Editing a minibinder against spore protease YyaC

The target was the bacterial spore protease YyaC, or possibly one domain of it: MVENFSVDSSEPLAYIKICNYLFSELQPIILENRPIIFVCIGTDRSTGDSLGPLIGYKLKYLCKGKIHIYGSLENPIHAKNLSDVLNKINLAFKNPYIIAIDSCLGKINNIGKIYISKRSLTPGLALNKDLPPVGNMSILGIVNISGNFEFLVLQNTRLYMVMQLADIISKGIYHFSLKYNKVYSYDNLKDI

The starting minibinder was: QRPLTPEEEAEAAALVAEFRAAFARGVGLTEWQARVREERLRRGVPESRVRRLLLSVIQSLAR

None of these binders was made or tested, so every structure and binding effect here is a prediction.

The first trial was I58H+L61Q+R63K, and the modeled complex suggested much looser binding than for the starting design, our reference. In that design, I58 on the binder's third helix lay against target I30, L31 and V183, L61 touched target Y186, and the backbone of R63 hydrogen-bonded to target K182. The variant could not be placed reliably. Putting polar side chains against greasy surfaces was a plausible cause, and the reference stayed.

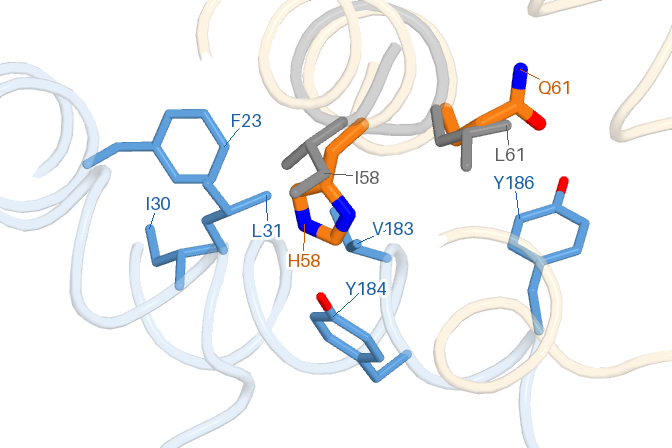
I58H+L61Q on the reference pose near target I30, L31, V183 and Y186, with old side chains gray, new ones orange and target residues blue. The close-ups each come from a single predicted structure, whose polar contacts are dashed; a bond that most other predictions lack is treated as absent in the text.

In the second trial, the R37E+I58L change was predicted to hurt binding badly, leaving no dependable pose. R37, on the binder's second helix, had only grazed target L31 and E32. Leucine is as hydrophobic as isoleucine but branches differently, so shape may have mattered at 58. Then again, glutamate could have been repelled by target E32.

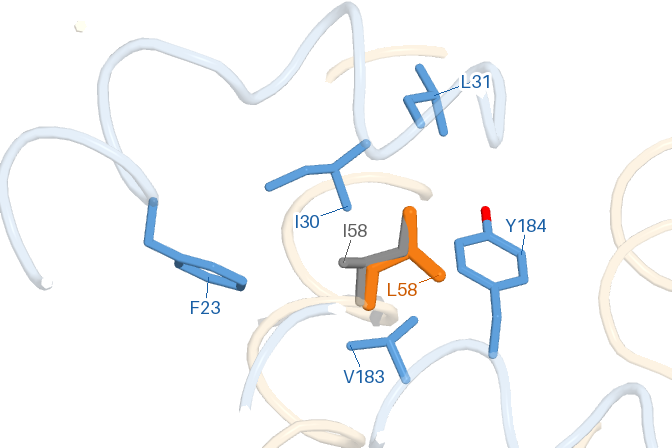
I58L on the reference pose, with target I30, L31 and V183.

The thing to know about the third trial, L29R+R37E, was that it greatly weakened the modeled interaction. Binder L29, on the second helix, had nestled against target V183, Y184 and Y186, while its backbone hydrogen-bonded to Y186 and D187. Burying a charge there would probably be costly, but with the pose uncertain and R37E along again, we could not assign blame.

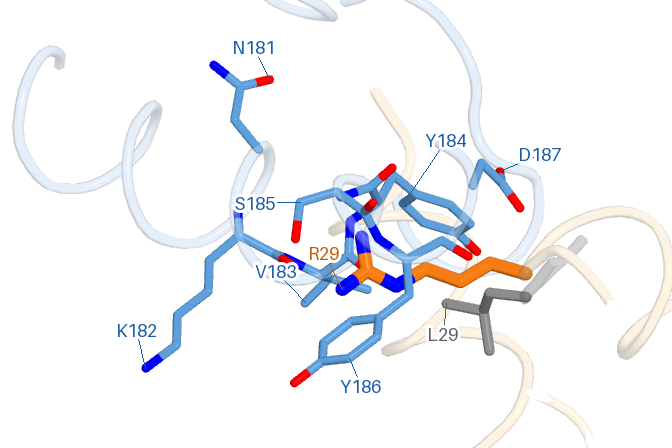
L29R on the reference pose, with target V183, Y184, Y186 and D187.

With F23V+Q59L+R63Q, the fourth trial, predicted binding came out far weaker than for the reference, and the binder's placement was unclear. The binder's F23, on its first helix, had rested against target Y186 and L189, whereas Q59 had only skimmed the target's own F23 and Q27. Valine may have been too short to stand in for the ring.

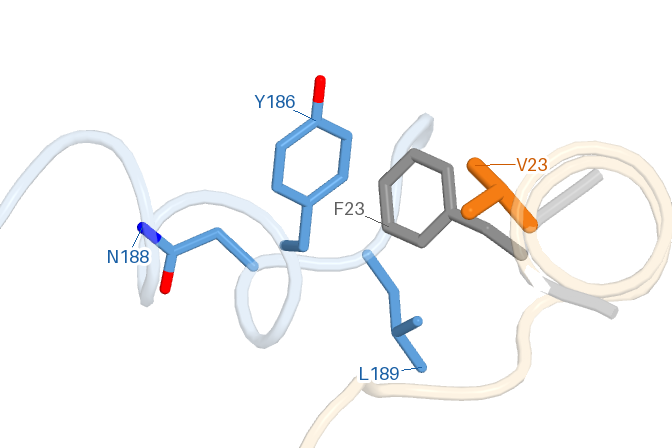
F23V on the reference pose, with target Y186 and L189.

Introducing T30I+I58Y in the fifth trial sharply lowered the predicted affinity, and no trustworthy complex emerged. Binder T30 had hydrogen-bonded to target D187 through both backbone and side chain. Isoleucine lacks threonine's hydroxyl, and tyrosine may have crowded the hydrophobic site that binder I58 had filled.

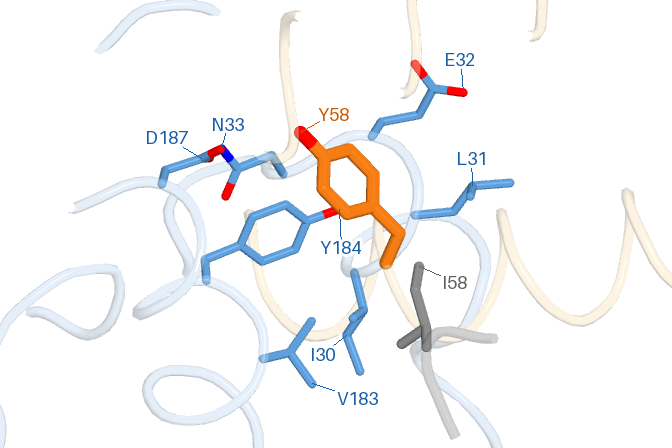
I58Y on the reference pose, with target I30, L31 and V183.

For this binder, the sixth trial's F19I+L29M was predicted to hinder binding severely. F19, on the first helix, and L29 had both leaned on target Y186. The replacements were still hydrophobic, yet the model found no convincing pose. Perhaps greasiness alone was not enough around that tyrosine, and shape counted too.

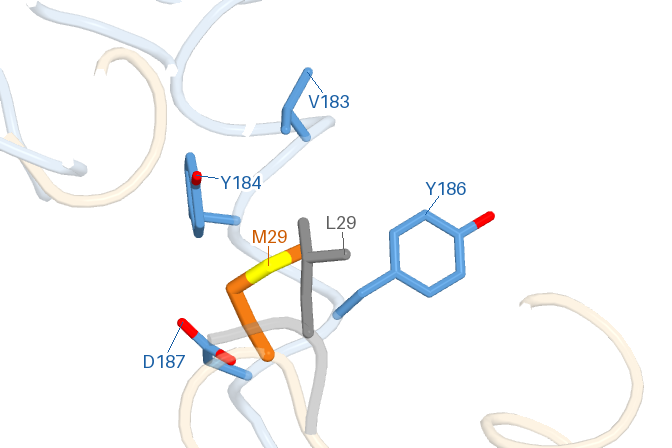
L29M on the reference pose, with target V183, Y184 and Y186.

The seventh trial was F23V+L61W, and the model suggested that it loosened binding drastically. This pair shrank one of the binder's side chains against target Y186 and enlarged another. A gap at 23 or crowding at 61 could have been responsible, but the pose was too uncertain to tell. The starting design remained the reference.

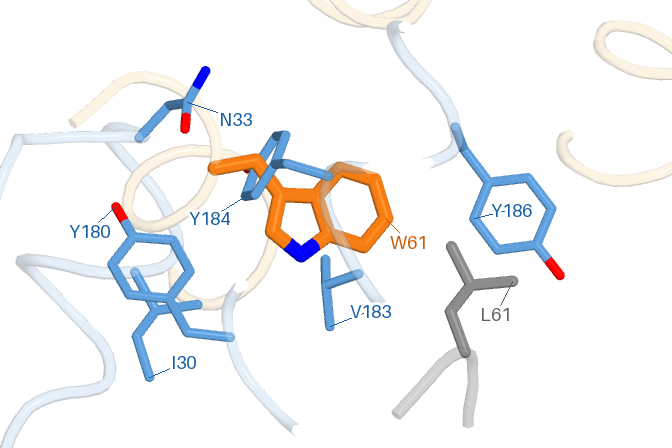
L61W on the reference pose, with target V183, Y184 and Y186.

In the eighth trial, the L55F+R63Q change helped predicted binding, and it became the new reference. On the binder's third helix, L55 had touched target Q27 and L31. The phenylalanine instead met target F23, Q27 and I30, and binder I58 now reached target F23 as well. Q63 kept the bond to target K182, which made sense for a bond formed by the backbone. Fuller coverage of the hydrophobic patch was a likely explanation, although neither edit was tried alone.

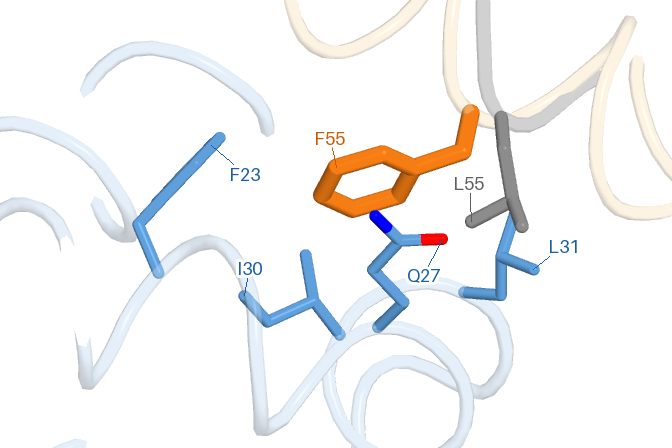
L55F, with target F23, Q27, I30 and L31.

The thing to know about F19V+F55N, the ninth trial, was that it weakened the predicted interaction a great deal. Binder V19 no longer held contact with target Y186, and N55 kept target Q27 but let go of F23 and I30. Binder R51 also left target L31, while Q33 gained a hydrogen bond to that residue's backbone. Losing both aromatic rings apparently cost more than the new bond returned, and we kept the reference.

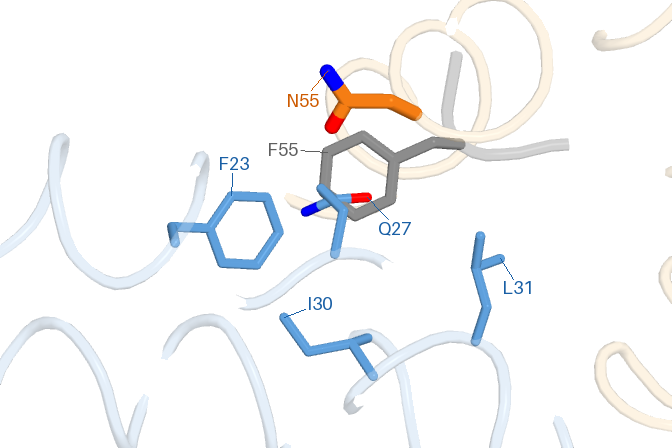
F55N, with target F23, Q27, I30 and L31.

With R20L+L29Y in the tenth trial, computed binding came out much weaker, and the pose was unreliable. R20, on the binder's first helix, had merely brushed target Y186, while L29 sat closely against V183, Y184 and Y186. A tyrosine hydroxyl might have been hard to accommodate there, or the arginine might have mattered more than its light contact implied.

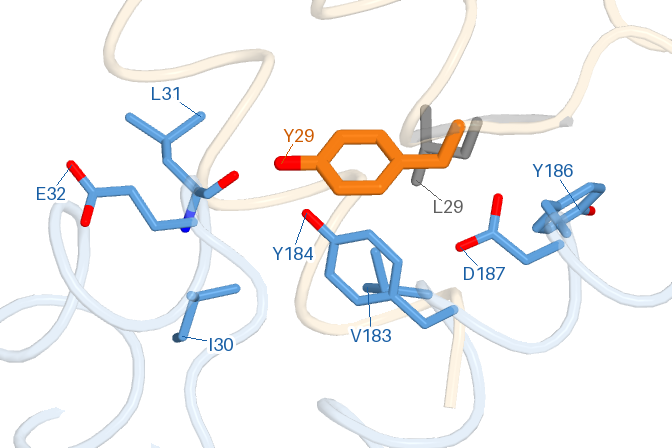
L29Y on the reference pose, with target V183, Y184, Y186 and D187.

Introducing G28T+T30R+Q59S in the eleventh trial raised the predicted affinity, so all three edits were carried forward. G28, in the loop before the binder's second helix, had hardly touched the target, but threonine supplied a side chain that settled against target D187 and L189. Binder R30 gave up the threonine's side-chain bond to D187, kept the backbone bond and reached target N33. Its positive charge may also have suited that acidic neighbor. Binder S59 stayed at the margin.

Elsewhere, binder R20 gained a hydrogen bond to target Y186 and F55 met target P28, while L29 lost its contacts with target V183, Y184 and D187. The interface had shifted, and no single edit could take the credit.

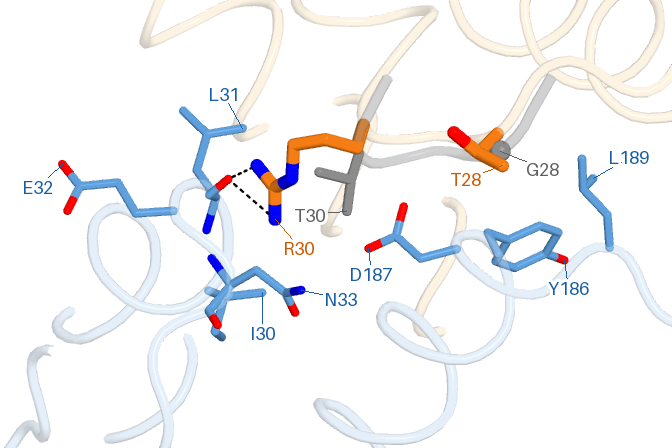
G28T+T30R, with target N33, Y186, D187 and L189.

For this binder, the twelfth trial's Q33L+R51W+I58V was expected to hinder binding heavily, and no credible pose remained. Binder Q33, on the second helix, had touched target L31 and hydrogen-bonded to its backbone, a bond that a leucine side chain cannot make. Valine shortened the side chain facing target L31 and V183, and tryptophan added bulk where binder R51 had only grazed target P28. Any of these could have contributed.

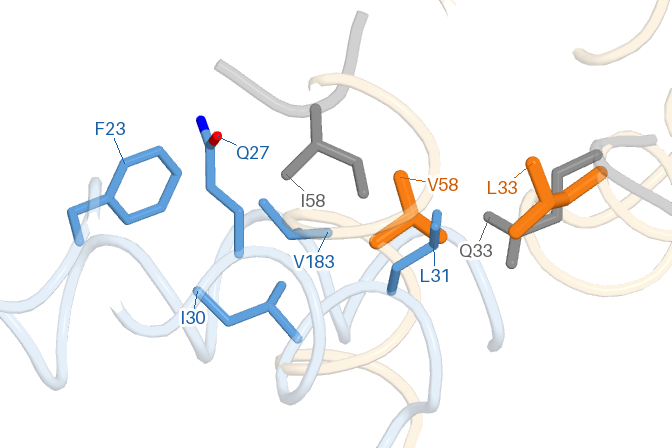
Q33L+I58V on the reference pose, with target I30, L31 and V183.

The thirteenth trial was F23Y+L29F, and the modeled complex suggested tighter binding, making this the reference. Binder F23 had by then been touching only target Y186. Tyrosine kept that contact, reached L189 and used its hydroxyl to bond to the backbone of N188. Binder F29 held the backbone pairing with target Y186 and regained V183, while F55 added a backbone hydrogen bond to target Q27. Both new rings seemed to fit, though their effects were not separated. Phenylalanine also lacks the hydroxyl of the tyrosine tried at 29, but that earlier trial had a different background and a different companion edit.

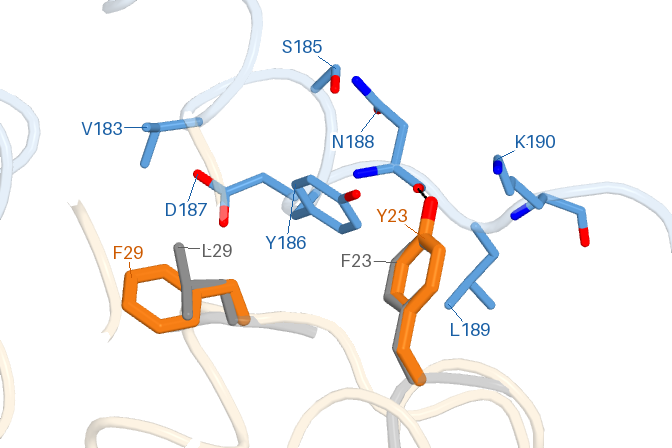
F23Y+L29F, with target V183, Y186, N188 and L189.

In the fourteenth trial, the F19M+I58W change was predicted to hurt binding greatly, leaving the binder without a settled placement. Methionine removed a ring from beside target Y186, and tryptophan put a very large one where binder I58 had fitted among target F23, I30, L31 and V183. A preference for isoleucine's particular shape would fit every substitution tried at 58, although each came with other edits.

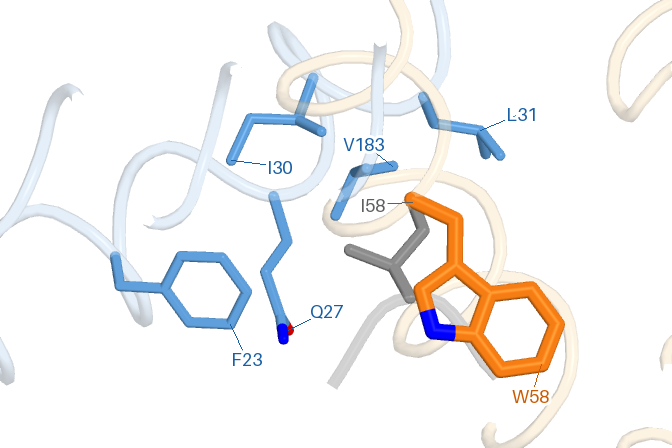
I58W on the reference pose, with target F23, I30, L31 and V183.

The thing to know about the fifteenth trial, Y23R+T28S+F29L, was that it weakened the computed interaction substantially. Binder R23 touched target Y186 and I192 and bonded to the Y186 backbone, but lost L189 and the bond to N188. Binder S28, a methyl group smaller than threonine, also lost target L189, and L29 lost V183. The binder's R20 gave up its bond to target Y186, and Q33 and L54 no longer pressed against target L31, though F55 picked up target F23. Thinner hydrophobic packing probably outweighed the gains, and the reference stood.

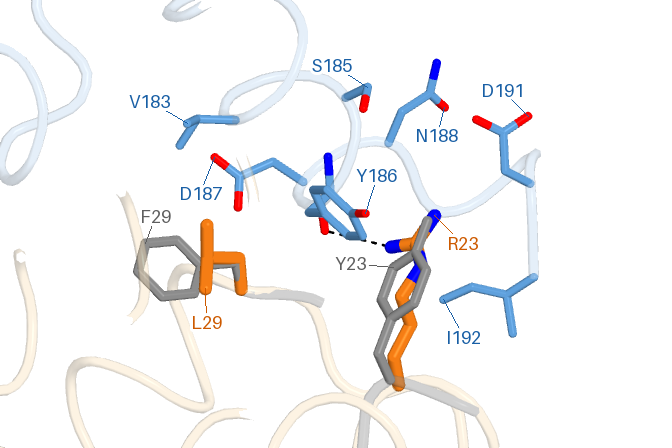
Y23R+F29L, with target V183, Y186, N188 and I192.

The best design was therefore the one from the thirteenth trial, carrying F23Y+G28T+L29F+T30R+L55F+Q59S+R63Q. Its modeled interface was confident, and its predicted binding was far better than at the start: QRPLTPEEEAEAAALVAEFRAAYARGVTFREWQARVREERLRRGVPESRVRRLLFSVISSLAQ

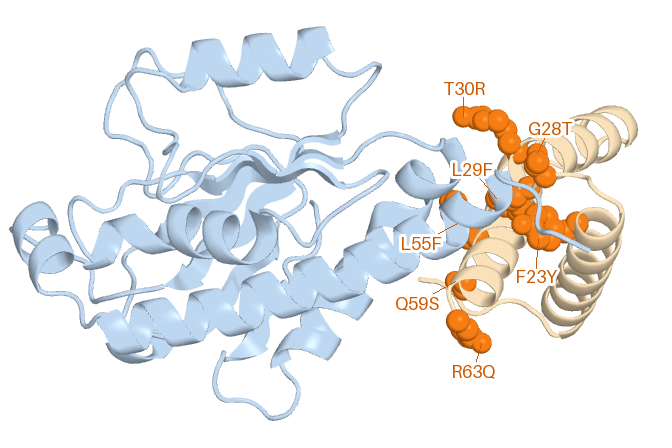
The final complex, with the target pale blue, the binder pale orange and side chains that differ from the start as orange spheres.

So what did this target want? The predictions favored covering two neighboring surfaces. Around target Y186 and L189, they favored aromatic binder residues at 19, 23 and 29, leucine at 61 and threonine at 28, with the Y23 hydroxyl bonding to the backbone of target N188. Across target F23, I30, L31 and V183, they favored isoleucine at binder position 58, flanked by L54 and a phenylalanine at 55. Hydrogen bonds completed the fit, from binder R20 and the F29 backbone to target Y186, the R30 backbone to D187, Q33 to the L31 backbone, S59 and the F55 backbone to Q27, and the Q63 backbone to K182.

The predictions argued against replacing binder F19, I58 or L61, against shrinking 23 or 55, and against charged side chains at 23 or 29. Even swaps between hydrophobic residues often fared poorly. Because every trial combined edits, these preferences describe combinations more securely than they describe any single position.